# Designing a minibinder against Pseudomonas immunity protein 10

How can a small helical protein bind a surface that mixes oil and charge? On immunity protein 10 from Pseudomonas, the site is a stretch of β-strands whose nonpolar side chains lie among glutamates, aspartates and neutral polar groups. Covering the nonpolar parts releases water, which is favorable, but burying a polar group carries a cost unless it finds a new partner.

The target sequence: MDNKFTAICFNSSREEDALIVGFADSHDEPSEFIILQRSDEIDDQDEDLGQDTYYVEVGSPGVAGYGGLKKVEIFVDKVVFSFVEAYGWVQSLNSVQVNISSSVVESEEIFLALNDVFMGEVTLLRY

The starting binder, 64 residues long: MLLQKLIEKFKGLPFLLRLLYIRLFRVIEEPPESGESRRTILEYYKKRFPSVYKDVVEFIKENN

Predicted starting complex, target first:
């Protein structure tokens, strides 16, 4: 399953105990989005459960979990998130393509935000 | 709809927080296909965003 949507919103901020990076198709009532997060506070139980990594939430098909990204490719006017096939929470999702204009956010800003979330755990490519 | 009331109630918050409120509301009221995904999302918000979780749950209680 390959999902595609156009984002008109991008933001990166630190809220409560987490860095949050989000792409959404609306400012007020988003129906399509992808949210990536990394918690600041990690304890031993988090490490034992494999929850000491980034968290991903996808609006369609409404799945979420820790890890699961194979690579992320950043283009001038889109970002493609590719998932590990047969990864637990990912189910049948193969990719999410986020079309986003450079007038909304520059690709450098996307790269820096995702790099901070992924901390080298996901192949992050910039074209 | 209840979602629009939620949006109005929390419209003063930063965009990413509002997105979390909206997402959590939908997970509770319009659950995802997978029960595993629903549980994962609820557990995540309870742990990492307890204020968001409390506010959304209380909002739903007060308007149902």
């Amino acid at each position: 399953m390959d999902n595609k949507f156009t984002a008109i919103c991008f933001n990166s901020s630190r809220e409560e105990d987490a860095l949050i990076v989000g792409f959404a198709d609306s400012h007020d009532e988003p129906s399509e989005f992808i949210i990536l997060q990394r918690s600041d506070e990690i304890d031993d139980q988090d490490e034992d459960l494999g929850q000491d990594t980034y968290y991903v939430e996808v609006g369609s098909p409404g799945v979420a979990g820790y890890g699961g990204l194979k690579k992320v490719e950043i283009f001038v006017d889109k970002v493609v998130f590719s998932f590990v096939e047969a990864y637990g929470w990912v189910q049948s999702l193969n990719s999410v393509q986020v079309n986003i204009s450079s007038s909304v956010v520059e690709s450098e800003e996307i790269f820096l935000a995702l790099n901070d979330v992924f901390m080298g755990e996901v192949t992050l490519l910039r074209y | 709809m209840l979602l629009q009331k939620l949006i109005e109630k929390f419209k003063g918050l930063p965009f990413l927080l509002r997105l979390l409120y909206i997402r959590l509301f939908r997970v509770i009221e319009e659950p995802p296909e997978s029960g595993e995904s629903r549980r994962t999302i609820l557990e995540y918000y309870k742990k990492r965003f307890p204020s968001v979780y409390k506010d959304v749950v209380e909002f739903i209680k007060e308007n149902n």

All structures and binding effects here come from computation, not measurement. The binder meets the target mainly through helices 2 and 3. Edits are always in the binder, and each variant is compared with the reference, the best design so far, which at first is the starting one.

1. I7F+P14A makes the modelled interaction weaker. In helix 1, F7 keeps the isoleucine's contact with target E29 and adds D28, while loop residue 14 loses a marginal contact with target E15. An aromatic ring may gain little beside two carboxylates, or the proline may help shape the loop. Neither edit is kept.

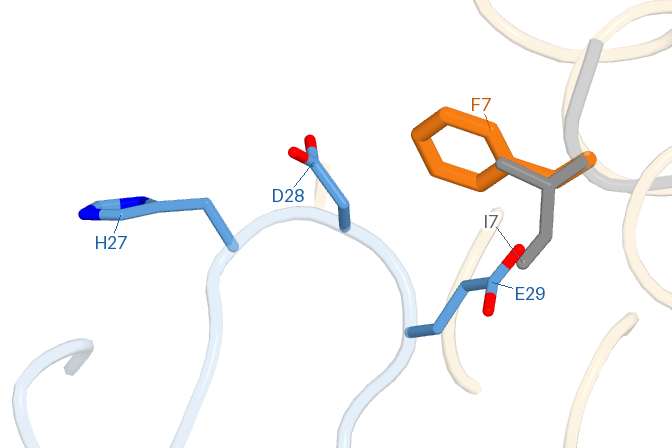
I7F beside target H27, D28 and E29, with the old side chain in gray, the new one in orange and target residues in blue. Throughout, dashed lines are the polar contacts of just the one model drawn; the description keeps to bonds found in a majority of the models.

2. With R23Y+K47S, the modelled interaction is essentially unchanged, and the reference stays. In helix 2, Y23 still lies against target F33 and E57, and trades the E57 salt bridge for contact with G59 and a hydrogen bond to the V63 backbone. In helix 3, S47 gives up the salt bridge to target D46. Either these ion pairs contribute little or the new contacts compensate.

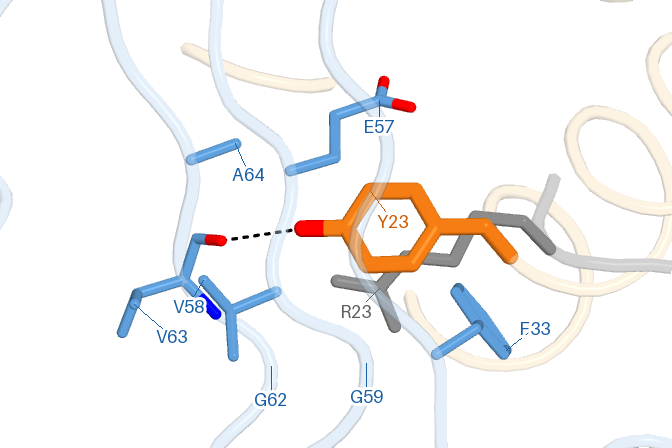
R23Y with target F33, E57, G59 and V63.

3. L19R+S34G leaves the modelled interaction much weaker and is discarded. In the reference, L19 of helix 2 rests on target P30, F33 and I35, and loop residue S34 hydrogen-bonds to target Q91. The variant cannot be placed reliably, so its contacts are unknown. Forcing a charge onto that nonpolar patch is a plausible cause, though the glycine may also matter.

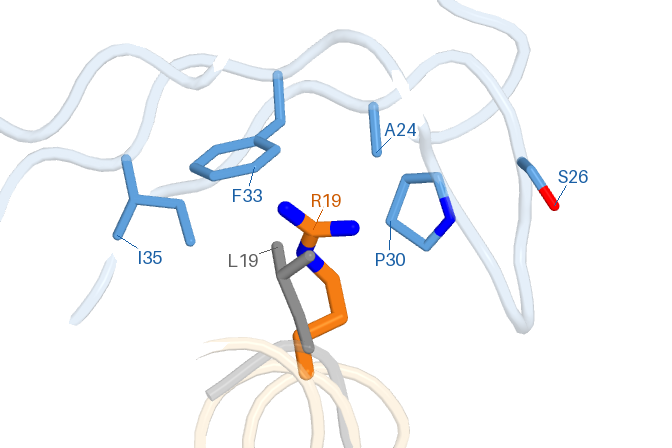
L19R with target A24, P30, F33 and I35.

4. Under M1S+K54N the modelled interaction gets stronger, and this variant becomes the reference. Neither the N-terminal residue nor position 54 in helix 4 makes lasting contact with the target, before or after. Binder F49 newly touches target A18, but the contacts offer no clear explanation for the gain.

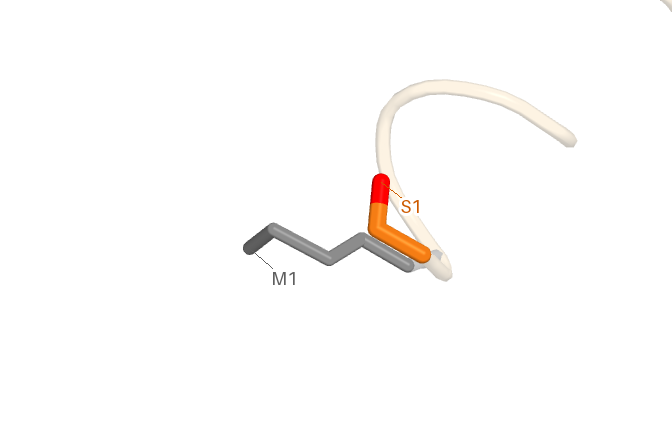
M1S, with no target residue near enough to be shown.

5. F49H strengthens the modelled interaction and is carried forward. The phenylalanine, in the loop after helix 3, lay against target E15, E16, A18, I20 and Q37. Histidine keeps the packing on I20 and Q37 and hydrogen-bonds to E16 and Q37. A smaller ring with polar nitrogens probably suits this partly polar spot better, even though binder F15 loses contact with target H27.

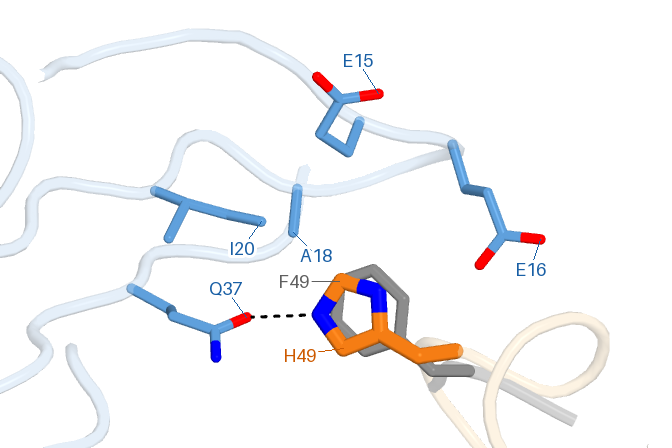
F49H among target E15, E16, A18, I20 and Q37.

6. After K47R+H49Y, the modelled interaction is far weaker, so K47 and H49 remain. R47 adds a salt bridge with target D43 to the one with D46. Y49 still hydrogen-bonds to target Q37 but no longer to E16. That lost bond and the larger ring may be responsible, although the arginine cannot be ruled out.

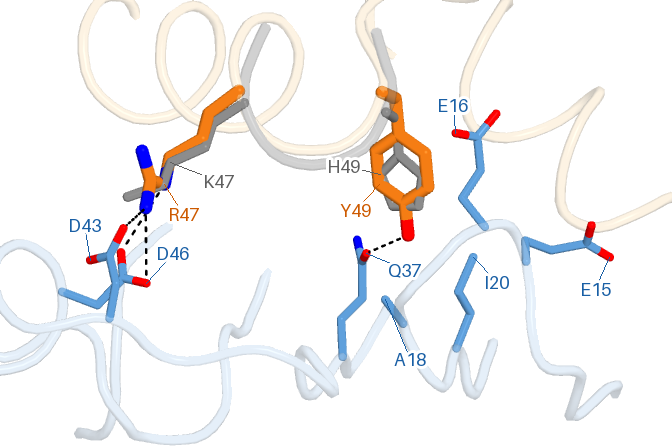
H49Y and K47R with target E16, I20, Q37, D43 and D46.

7. T40Q makes no real difference to the modelled interaction and is not adopted. In helix 3, threonine only grazes target Y55, A64 and G65, and glutamine grazes the first two. Small gains and losses elsewhere appear to balance.

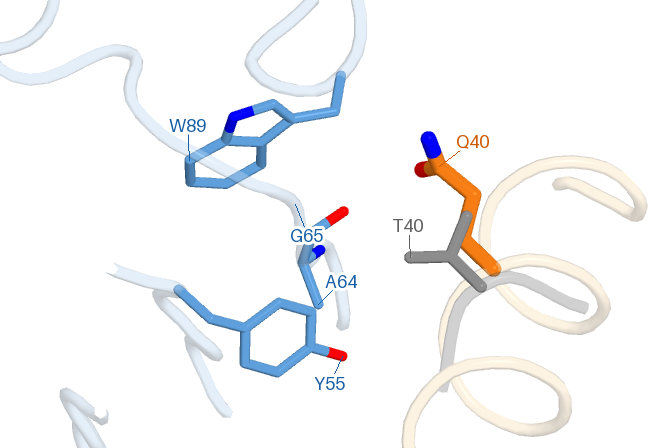
T40Q near target Y55, A64 and G65.

8. F15M+L17I weakens the modelled interaction, and the reference holds. In helix 2, M15 retains target C9 and N11 but loses A24, while I17 touches target E15 just as leucine did. A flexible methionine may cover this patch less well than a flat ring, though the two edits are not separated.

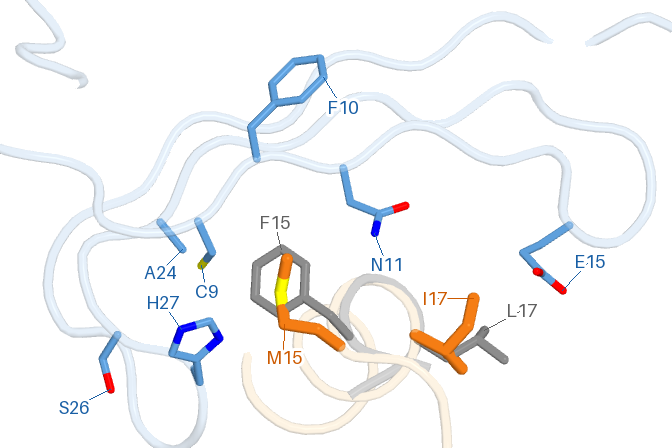
F15M and L17I with target C9, N11, E15 and A24.

9. For L3M, the modelled interaction stays level, and leucine is retained. Both side chains reach from helix 1 to target E29 alone, so exchanging one nonpolar group for another at this edge changes little.

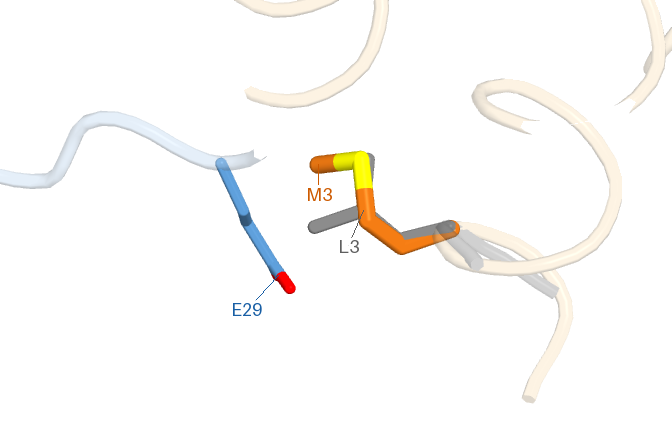
L3M next to target E29.

10. L16V+T40I leaves the modelled interaction about where it was, and the reference is unchanged. In helix 2, the shorter V16 keeps target N11 and I20 but loses S12 and S13. I40 remains peripheral, now also brushing target W89. The serine contacts may be dispensable, or the second edit may offset their loss.

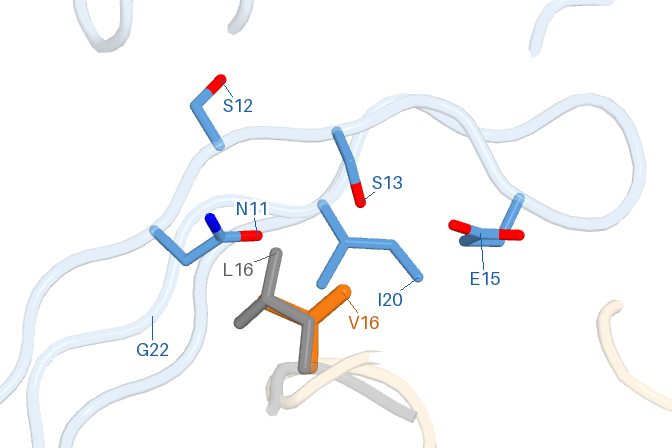
L16V with target N11, S12, S13 and I20.

11. R23M+S34D gives a stronger modelled interaction and becomes the reference. M23 gives up the salt bridge to target E57 but packs against F33, E57, V58, G62 and V63. D34, like the serine in the previous reference, only skims target Q91. Binder R18 gains a hydrogen bond to target H27, while L3, I7 and R26 let go of target E29. A flexible, uncharged chain at 23 may fit this largely nonpolar pocket well, but the credit belongs to the pair of edits.

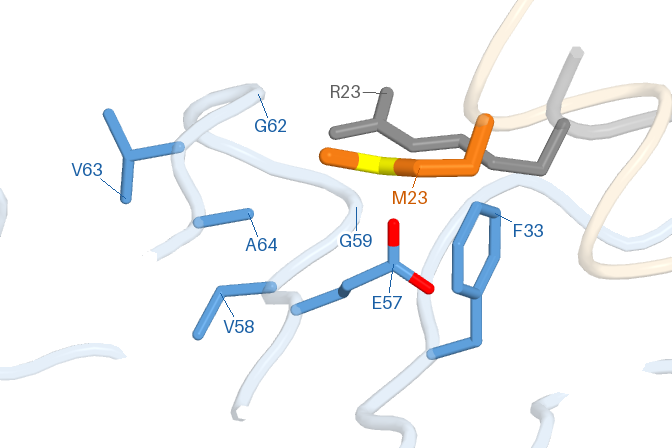
R23M with target F33, E57, V58, G62 and V63.

12. With L19F+R26E, the modelled interaction becomes much weaker, and both edits are dropped. F19 touches the same target residues as leucine: A24, P30, F33 and I35. In helix 2, R26 had hydrogen-bonded to the backbone of target S31 and G59 and packed on S31 and F33, whereas E26 hardly reaches P30. Crowding at 19, a negative charge facing an acidic target, or both could explain the result.

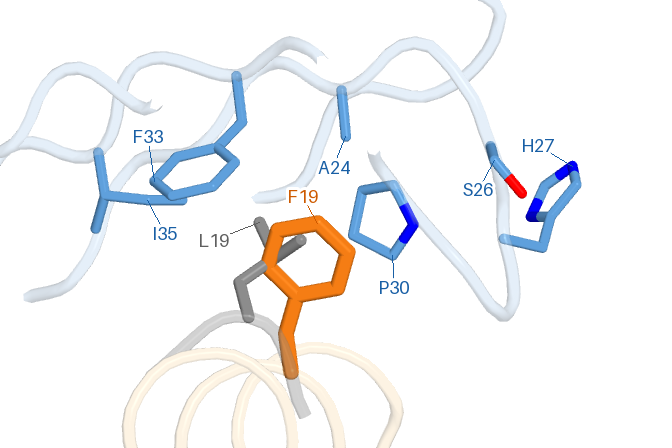
L19F against target A24, P30, F33 and I35.

13. L20I has no clear effect on the modelled interaction and is not kept. This helix 2 side chain shifts its contact from target I35 to target I20, exchanging one nonpolar partner for a similar one. Elsewhere, the binder regains contacts with target E29 and loses some with H27.

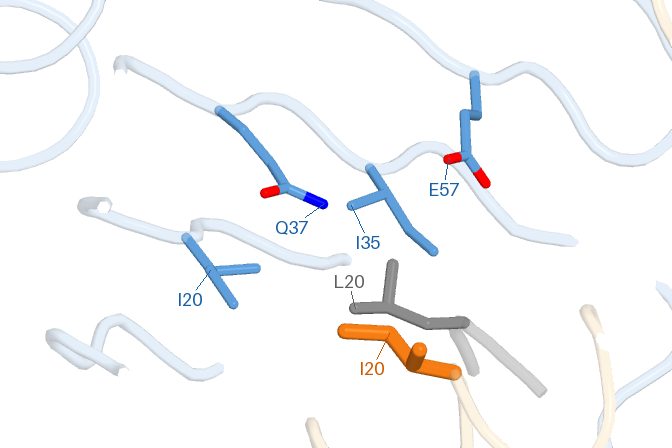
Binder edit L20I with target I20 and I35.

14. F15E+I41R sharply weakens the modelled interaction, so the reference stands. Binder E15 hydrogen-bonds to target H27 but abandons C9, N11 and A24. In helix 3, R41 keeps target A64 and adds a salt bridge to E57 and a hydrogen bond to the G62 backbone. The new polar bonds probably cannot repay the lost aromatic packing and the cost of stripping water from two charges.

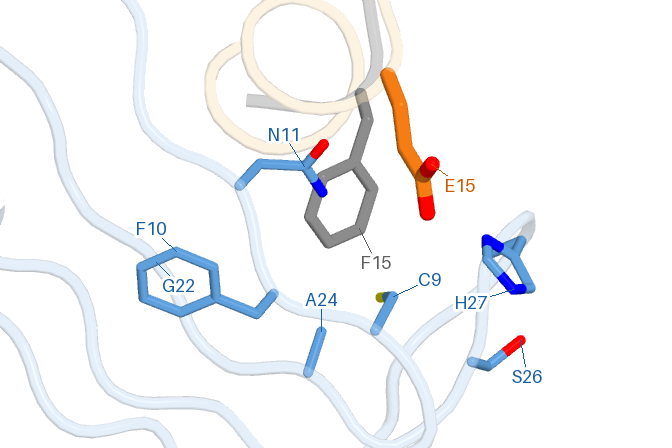
F15E with target C9, N11, A24 and H27.

15. The modelled interaction holds steady with R26Q+R48V, which is not carried forward. Q26 loses the backbone hydrogen bonds to target S31 and G59. In helix 3, V48 loses hydrogen bonds to target S39 and the E41 backbone, plus a salt bridge to D46. The contacts do not explain why so much can go, though water may compete well for such bonds. This tolerance suggests that losing R26 is not, by itself, what hurt variant 12.

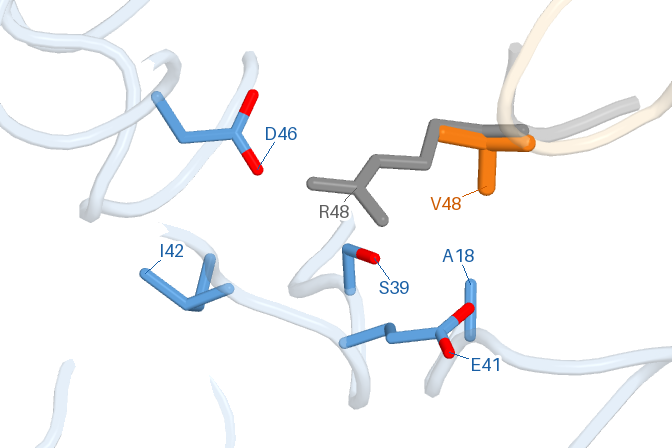
R48V near target S39, E41 and D46.

16. L19I+Y44W produces a far weaker modelled interaction and is set aside. I19 keeps target P30, F33 and I35 but loses A24, and the neighboring binder residues L20 and I22 also lose nonpolar contacts. In helix 3, W44 reproduces the tyrosine's hydrogen bond to target Q37 and its packing on Q37, Y55 and Y66. Either the altered branching at 19 or the bulkier ring at 44 may disturb how the helices sit.

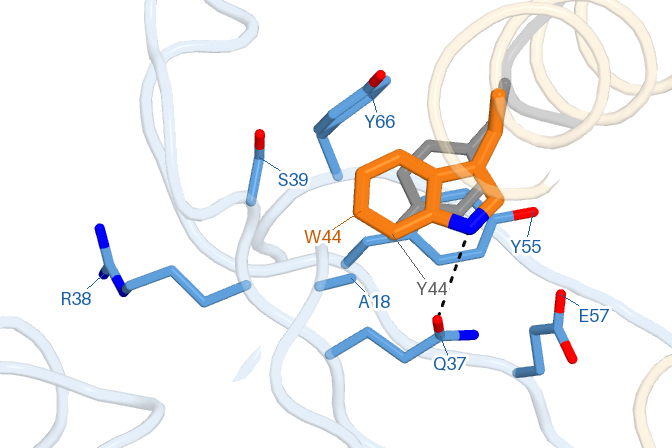
Y44W with target Q37, Y55 and Y66.

17. L16I makes the modelled interaction weaker, and leucine stays. Isoleucine keeps target N11 and I20 and exchanges S12 and S13 for E15. Farther along the helix, binder M23 loses target V58 and V63. Valine is also β-branched and lost the same serines without a net penalty in variant 10, so the cause may be isoleucine's particular shape nudging helix 2.

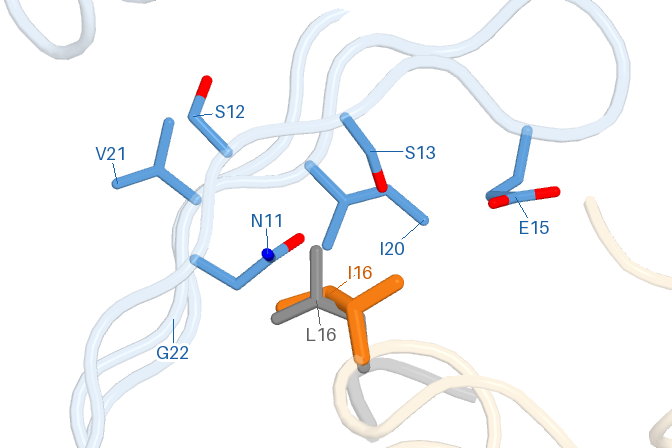
L16I with target N11, S12, S13, E15 and I20.

18. Under L16T+L19Q, the modelled interaction weakens greatly, and neither edit is kept. T16 hydrogen-bonds to target N11 and still touches I20, but Q19 retains only I35 of leucine's four target partners. Making two central side chains polar probably sacrifices more nonpolar burial than one hydrogen bond can restore.

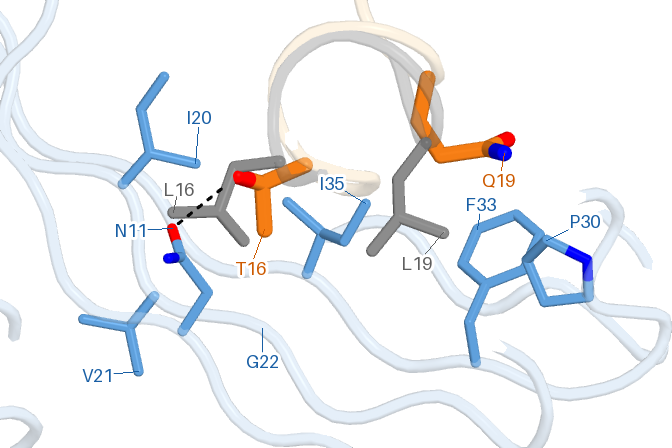
L16T and L19Q with target N11, I20, P30, F33 and I35.

The best design is variant 11, which carries M1S+R23M+S34D+F49H+K54N. Its modelled interaction is much stronger than that of the starting binder, and its interface is predicted with confidence.

The final sequence: SLLQKLIEKFKGLPFLLRLLYIMLFRVIEEPPEDGESRRTILEYYKKRHPSVYNDVVEFIKENN

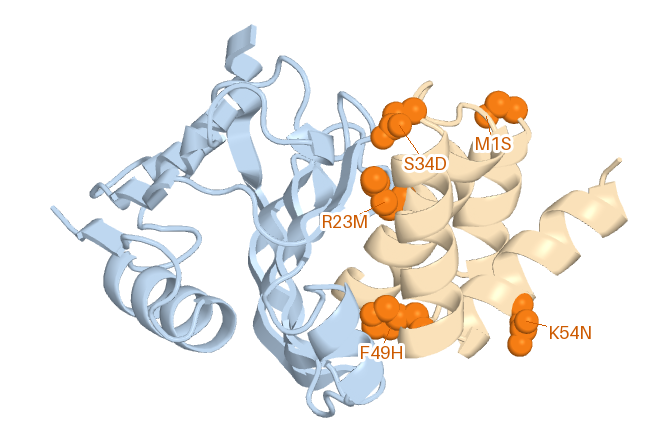
The final complex, with the target in pale blue, the binder in pale orange and the side chains that differ from the start as orange spheres.

The predictions favor a nonpolar face on binder helix 2: phenylalanine at 15 over target C9, N11, A24 and H27, leucine at 16 against target N11 and I20, leucine at 19 on target A24, P30, F33 and I35, and methionine at 23 between target F33 and V63. Every variant that replaces L19 is predicted to bind far more weakly, although each includes a second edit.

Where the target is more polar, the predictions favor rings that can also hydrogen-bond. Histidine at binder position 49, pairing with target E16 and Q37, is the one gain traced to a single edit. Tyrosine at 44 bonds to target Q37 and packs on Y55 and Y66, and its only replacement comes in a much weaker modelled complex.

Binder positions 3, 20, 40 and 48 appear tolerant of the substitutions tried, as does glutamine at 26. The predictions argue against charged or polar side chains at 15 and 19, isoleucine at 16, and probably extra bulk at 19 and 49. They give little reason to add salt bridges simply because the target is acidic.